The target is a nucleotide kinase, or possibly one domain of it: MISNEYKDGNHASYYGGKDNPYECIKVIEAWGQQKNWNYQDGFYLGTVLKYINRCGLKDGNSKEQDLQKCINYLKMYIDELKGEN

The starting design is an 84-residue minibinder: LERFLRMLERAEEEELEDLENGDDDDAAEAAAHVGDNEEDLKEIIEILRKQGFSPKEIEAIKAILKRGSPFNVRIFAFALKLQQ

Here is the predicted structure of the unmutated complex.
Amino acid sequence: MISNEYKDGNHASYYGGKDNPYECIKVIEAWGQQKNWNYQDGFYLGTVLKYINRCGLKDGNSKEQDLQKCINYLKMYIDELKGEN
Amino acid sequence: LERFLRMLERAEEEELEDLENGDDDDAAEAAAHVGDNEEDLKEIIEILRKQGFSPKEIEAIKAILKRGSPFNVRIFAFALKLQQ
Repeated sequence: MISNEYKDGNHASYYGGKDNPYECIKVIEAWGQQKNWNYQDGFYLGTVLKYINRCGLKDGNSKEQDLQKCINYLKMYIDELKGEN
Repeated sequence: LERFLRMLERAEEEELEDLENGDDDDAAEAAAHVGDNEEDLKEIIEILRKQGFSPKEIEAIKAILKRGSPFNVRIFAFALKLQQ
């Protein structure tokens, strides 16, 4: 093993780590490709998945805070879908 | 389009609040040293330029990505590639 890849940020342990086949970023990318997500799906749902995946596991962020982030991004996407012109 | 740009501005406010609420992801601090994220950032900037975003808009998006974790950079890059 060359180094501690989980320290490069994309692979932090609370996201599953680089060697985990279900690491958060891998799930987001796989779902986006498999489900033919468009740009808005990738952005909003990818970010929601990030906060769900790390919910309550990051020091300094409570479960409530991470859940509120999920709610905020979901509301933003719902507003976009309603066509708020 | 303009609605997309407002979406990114709202995301900027959300990410800034996350950073202020405590020690953020170790990834965000590590990203300050990241040469690897420059390749993702360069790709994002080029896509945005091709889509007609102004230099001011691109700089705002770049600032958001640099303040957040490298994870956010990868999500944005992935999302932009889906549109191409």

The site is mostly helical. Binder helices 1 and 5 meet over the target's Y39 and F43, with helix 5 also covering target I25, I28 and G32. Acidic binder residues from helix 1 to the start of helix 2 face a basic patch that includes target R54, K58 and K69. Nothing here is measured in a lab: every structure and every effect is a computed prediction. Each step alters the working design, the best one found so far.

The first step is A11S, in helix 1, where the alanine rests against target F43. Predicted engagement of the target stays about the same. The serine keeps that contact and hydrogen-bonds to target Y73, but a new hydrogen bond may only repay the cost of stripping water from its partners. The working design keeps A11.

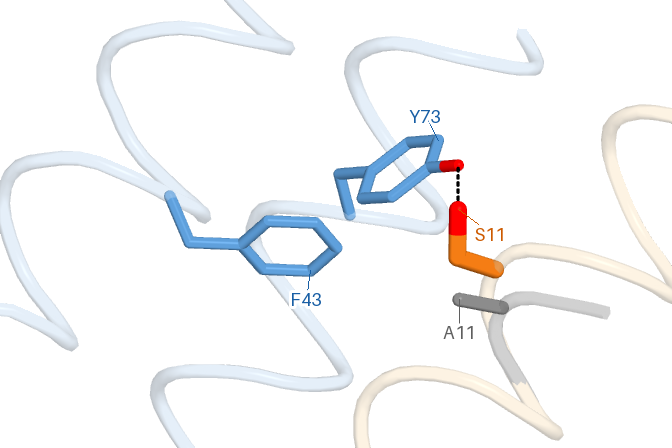
A11S beside target F43 and Y73, with the old side chain in gray, the new one in orange and target residues in blue. Throughout, dashed lines are the polar contacts of just the one model drawn; some don't hold up in repeat predictions, and the text doesn't count them.

M7I/E17D changes two helix 1 residues: M7 lies against target Y39, F43 and Y44, while E17 only grazes target K69. The binding outlook is likely neutral. I7 trades target Y39 for E80 while holding the other two rings, and D17 makes no lasting contact. Keeping most of the hydrophobic packing may be enough, and neither substitution is retained.

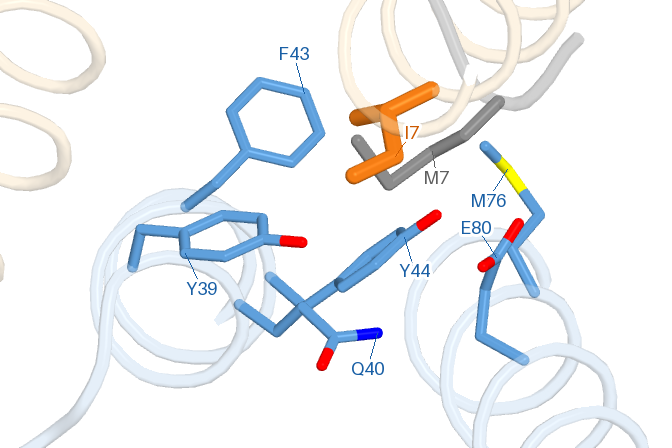
M7I among target Y39, F43, Y44 and E80.

A11D puts a charge in place of the alanine next to target F43. The modeled complex suggests that binding is essentially unchanged. The pose shifts: D11 meets target K69 and hydrogen-bonds to Y73, while binder L1 and F4 reach target F43 as M7 leaves it. The helix seems to accommodate the charge by repositioning, and A11 stays.

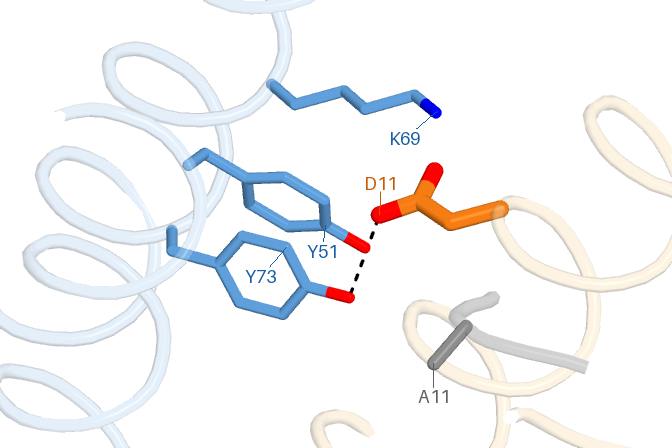
A11D near target Y51, K69 and Y73, with the old binder laid onto the new pose.

M7L/F78Y alters the methionine on the target's aromatic cluster and a helix 5 phenylalanine lying over target E29, G32 and Q33. Scoring suggests poorer binding. The variant has no reliable modeled placement, so contacts cannot show whether leucine's branching or tyrosine's hydroxyl is responsible. Both are dropped.

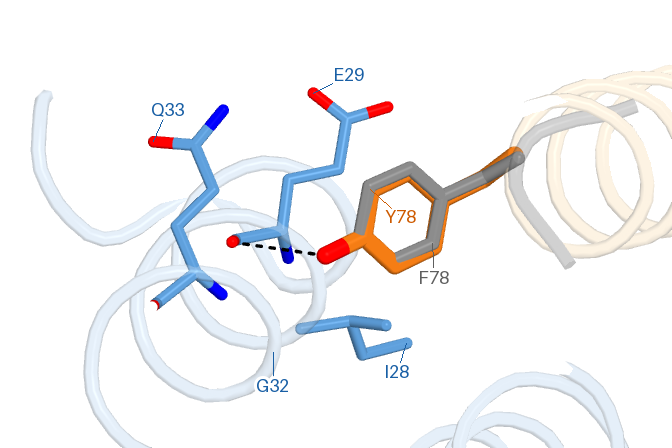
F78Y beside target I28, E29, G32 and Q33.

R74Y replaces a helix 5 arginine that leans on target I25 and forms a salt bridge with target E29. Predicted engagement wanes, and the complex can no longer be modeled with confidence. Tyrosine offers neither the positive charge nor the flexible reach of arginine, and either loss could matter beside an acidic residue. R74 stays.

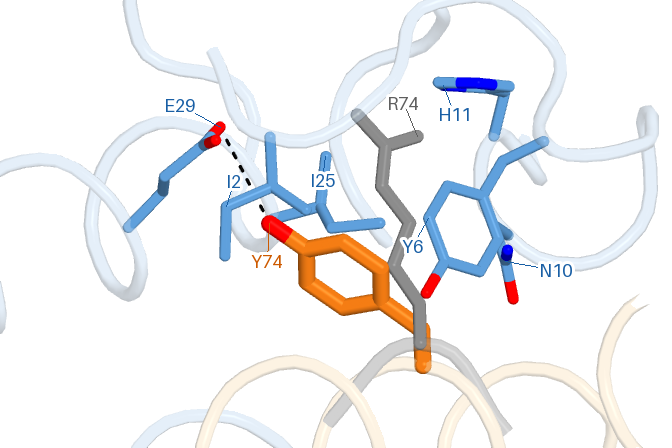
R74Y near target H11, I25 and E29.

F4I exchanges a helix 1 phenylalanine, whose partner is target Y39, for a branched aliphatic residue. The binding outlook is likely positive. Isoleucine touches the same tyrosine, so the contacts do not explain the gain, though a more compact side chain may fit more easily. F4I enters the working design.

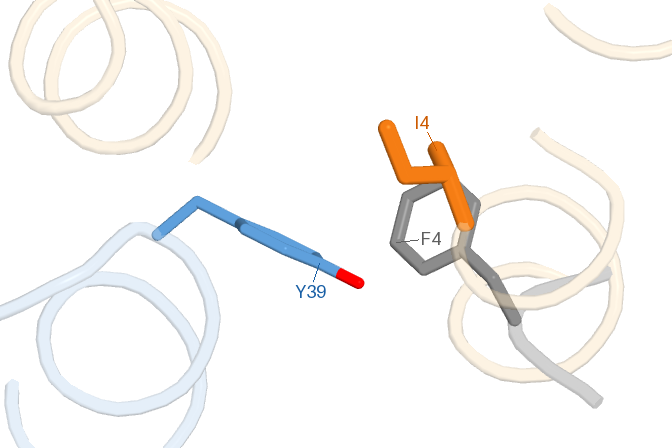
F4I next to target Y39.

I75A/F78Q changes two helix 5 residues: I75 currently touches target F43 and K50, and F78 covers target I28, E29, G32 and Q33. The modeled complex suggests looser binding, and its geometry is too uncertain to read. Both substitutions remove nonpolar surface from the same helix face, a plausible cause that cannot be assigned to either alone. Neither is kept.

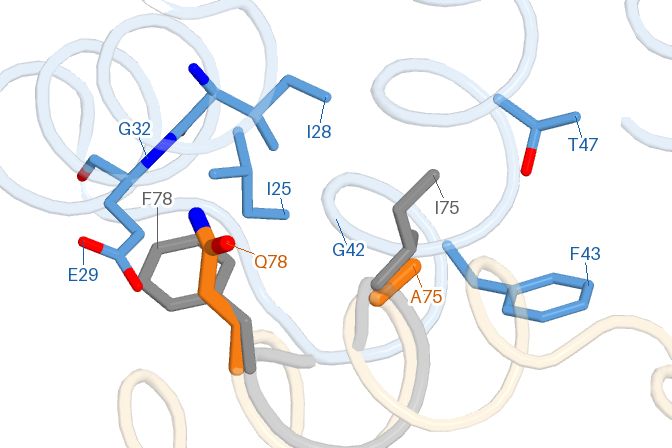
F78Q and I75A among target I28, E29, G32 and F43.

N72Q/L82Q also falls in helix 5, where binder N72 hydrogen-bonds to target K50 and L82 sits against target W37 and N38. Scoring suggests better binding. The longer Q72 contacts target F43 and hydrogen-bonds to T47 and Y73, while Q82 bonds to the backbone of target G32, Q33 and W37. Backbone groups at a helix end often lack partners, which would suit an amide. The pair is carried forward, with the credit shared.

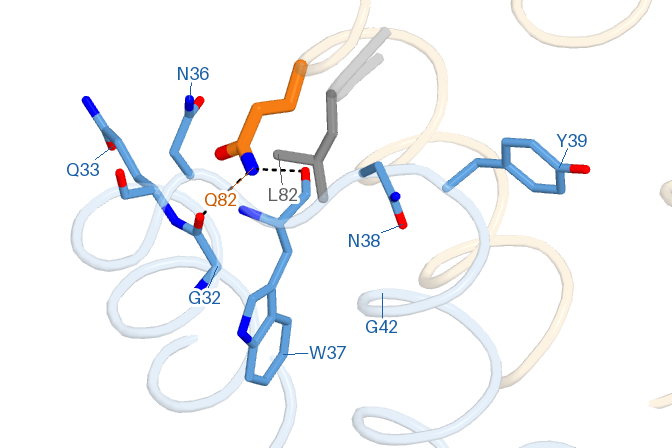
L82Q beside target G32, Q33, W37 and N38.

D26A removes a helix 2 carboxylate that pairs with target K50. Predicted engagement weakens. Alanine has no persistent contact with the target, and binder D36 now lies near the like-charged target D8. The lost salt bridge is the simplest explanation, and D26 remains.

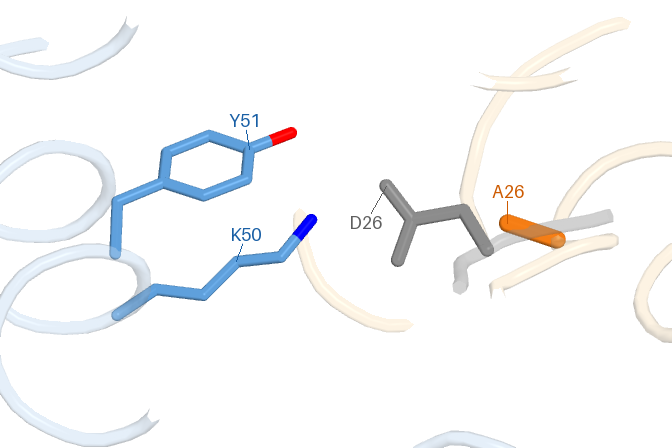
D26A near target K50 and Y51.

I75L moves the branch point of a side chain that now nestles against target I28 and G46. The binding outlook is likely negative. Leucine leaves I28 and spreads over target G42, F43, G46 and T47, while binder F71 loses target Y15 and C24. Shape appears to matter here, since an equally large hydrophobic residue unsettles the neighboring packing. I75 is retained.

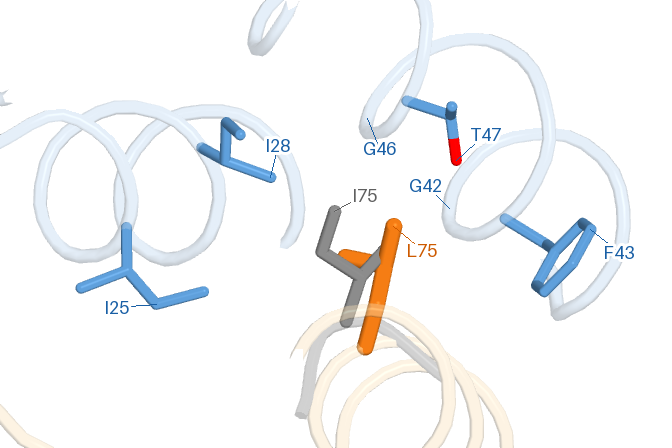
I75L among target I28, G42, F43, G46 and T47.

I4F restores the original ring in place of the isoleucine touching target Y39. The modeled complex suggests that this loosens binding. Phenylalanine still meets Y39, but binder F76 loses that tyrosine, and Q82 loses its bonds to the backbone of target Q33 and W37. The bulkier residue may disturb how helix 5 seats. The result agrees with the earlier F4I step, and I4 stays.

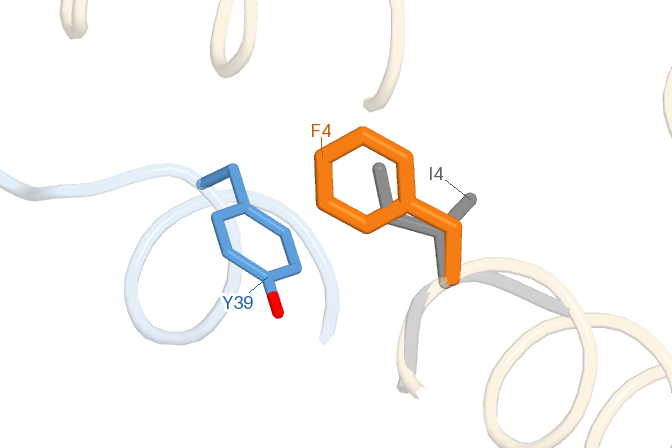
I4F next to target Y39.

E14D/I75V shortens two side chains by one carbon each. In helix 1, E14 forms a salt bridge with target K69, hydrogen-bonds to target N72 and touches Y73 and M76, while I75 contacts target I28 and G46. Scoring suggests much poorer binding, with no dependable model of the complex. Lost reach at either position could be responsible, and both substitutions are discarded.

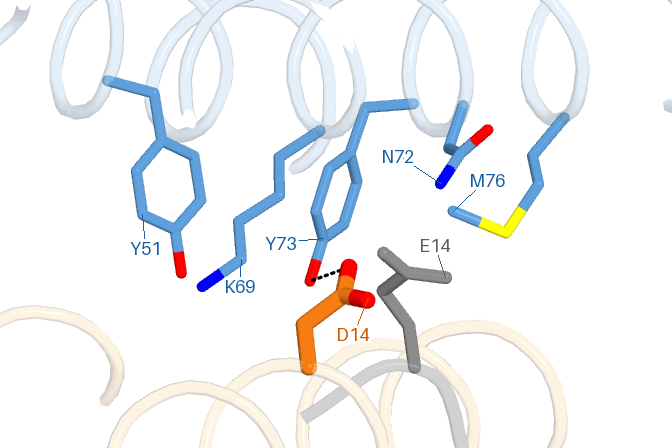
E14D among target K69, N72, Y73 and M76.

E14V/F78H replaces that same glutamate along with the phenylalanine over target E29 and G32. Predicted engagement holds roughly level. V14 touches only target N72, and H78 only target E29. Unless the two effects cancel, the salt bridge from position 14 is dispensable and a smaller ring can serve at 78. The working design is unchanged.

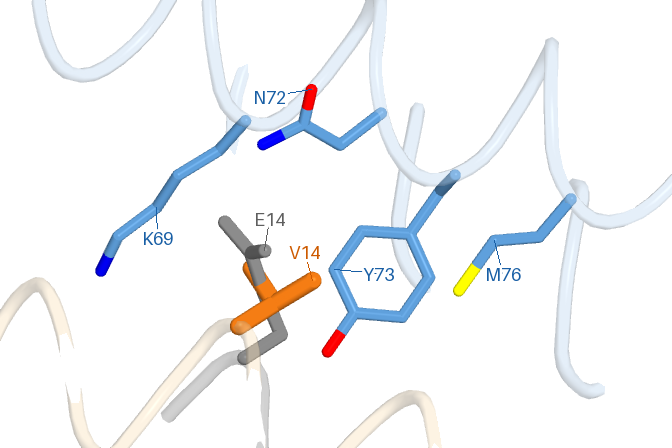
E14V near target K69, N72, Y73 and M76.

E2R/E14Q changes a helix 1 glutamate that has no regular target partner and neutralizes the one paired with target K69. The binding outlook is likely favorable. R2 also stays clear of the target, and Q14 lies against target N72 and M76. Binder D23 and D25 now engage target K69, while binder E15 loses its bonds to target Y51, K69 and Y73. The rearranged network or the less negative net charge may help, but neither substitution is tested alone. Both join the working design.

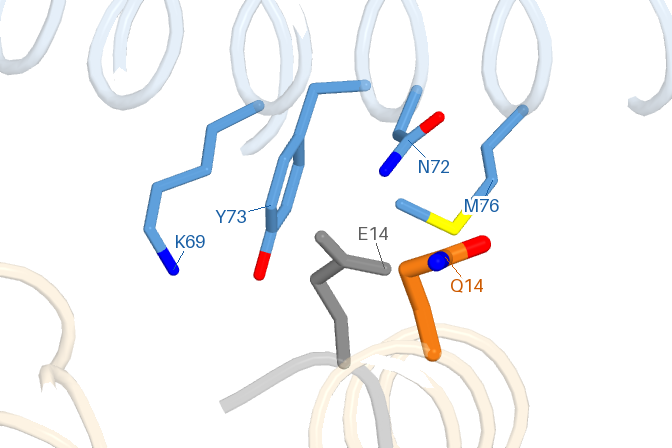
E14Q beside target K69, N72, Y73 and M76.

F71W enlarges a helix 5 ring surrounded by target N10, Y15, C24, I25, I28 and K50, at a position that also makes a backbone hydrogen bond with N10. The modeled complex suggests far looser binding. Tryptophan keeps the other partners but loses N10 entirely, and binder S69 no longer bonds to target K50. The pocket probably fits phenylalanine too closely to accept a larger ring without strain. F71 stays.

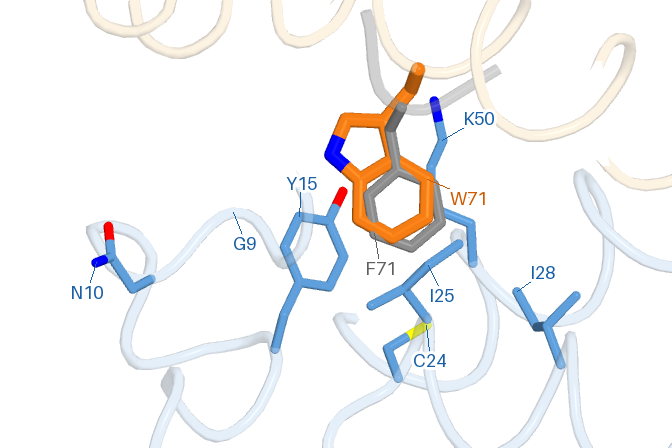
F71W among target N10, Y15, C24, I25, I28 and K50.

F78K/Q82E introduces charges where F78 covers target E29, G32 and Q33, and Q82 bonds to the target backbone. Scoring suggests weaker binding. K78 gains a salt bridge with target E29 but leaves G32 and Q33. E82 hydrogen-bonds to target Q33, yet sits near the acidic E29 and lacks glutamine's backbone bonds, as expected of a carboxylate that cannot donate to carbonyls. Either change could outweigh the new salt bridge, and neither is kept.

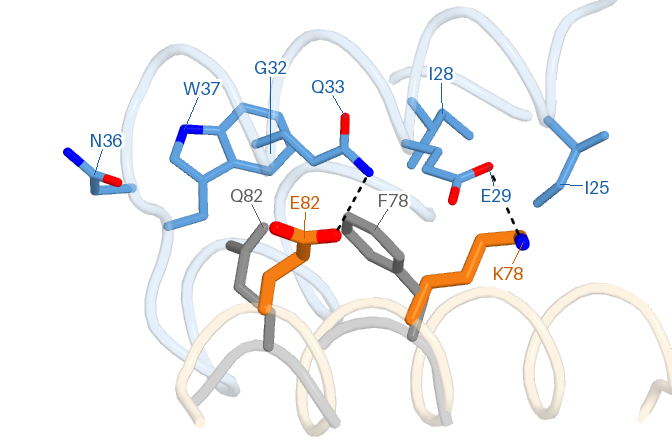
Q82E and F78K near target E29, G32, Q33 and W37.

H33K/F71E changes a helix 2 histidine, which lies along target Y6 to G9 and bonds to the Y6 backbone, together with the pocket phenylalanine. Predicted engagement falls. K33 merely brushes target G9 and N10, and E71 retains only target Y15 and K50. A carboxylate is probably a poor match for this largely nonpolar pocket, although the lost histidine contacts may also count. Both are set aside.

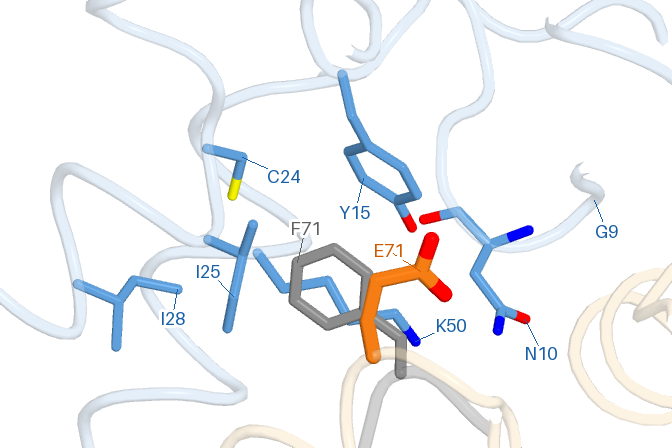
F71E among target Y15, C24, I25, I28 and K50.

G68L adds a side chain in the loop before helix 5, where glycine makes no sustained target contact. The binding outlook is likely positive. Leucine reaches target F43 and binder D26 regains its salt bridge with target K50, although binder H33 loses its bond to the target Y6 backbone. Extra nonpolar cover on F43 is a plausible reason, as is a stiffer loop. G68L is adopted.

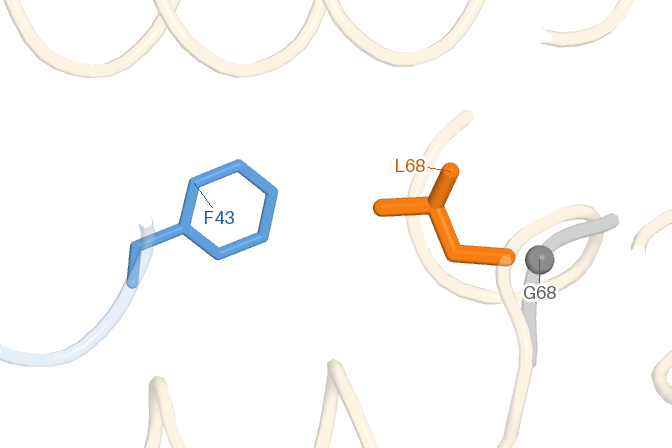
G68L next to target F43.

The best design overall carries E2R/F4I/E14Q/G68L/N72Q/L82Q. It has a confidently modeled interface and is predicted to bind far better than the starting design: LRRILRMLERAEEQELEDLENGDDDDAAEAAAHVGDNEEDLKEIIEILRKQGFSPKEIEAIKAILKRLSPFQVRIFAFALKQQQ

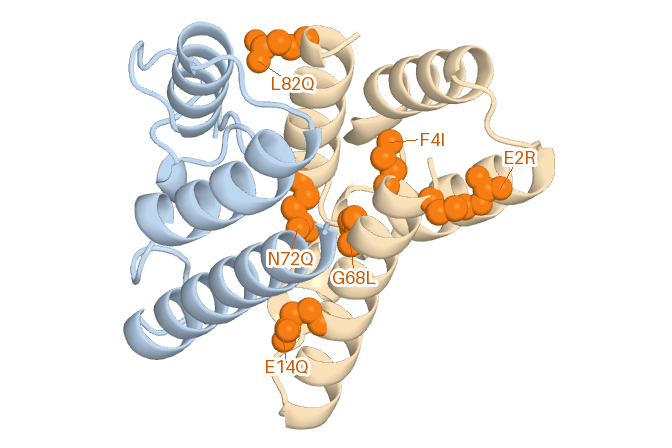
The whole final complex, with the target in pale blue, the binder in pale orange and side chains that differ from the start as orange spheres.

For this target, the predictions favor closely fitted nonpolar side chains: binder F71 in the pocket lined by target Y15, C24, I25 and I28, with I75 beside it, and I4, M7, L68 and F76 around target Y39 and F43. A ring at binder position 78 also seems preferred, although that position is only ever changed alongside another.

Around this core, they favor R74 near the target's acidic residues and D26 facing its basic patch. Glutamines at binder positions 14, 72 and 82 supply packing or hydrogen bonds without charge, though each arrives as part of a pair. Position 11 tolerates alanine, serine or aspartate.

The predictions argue against extra bulk at binder positions 4 and 71, leucine at 75, tyrosine at 74 and loss of the acid at 26. With less certainty, they also disfavor shrinking I75 or placing a carboxylate at 71 or 82.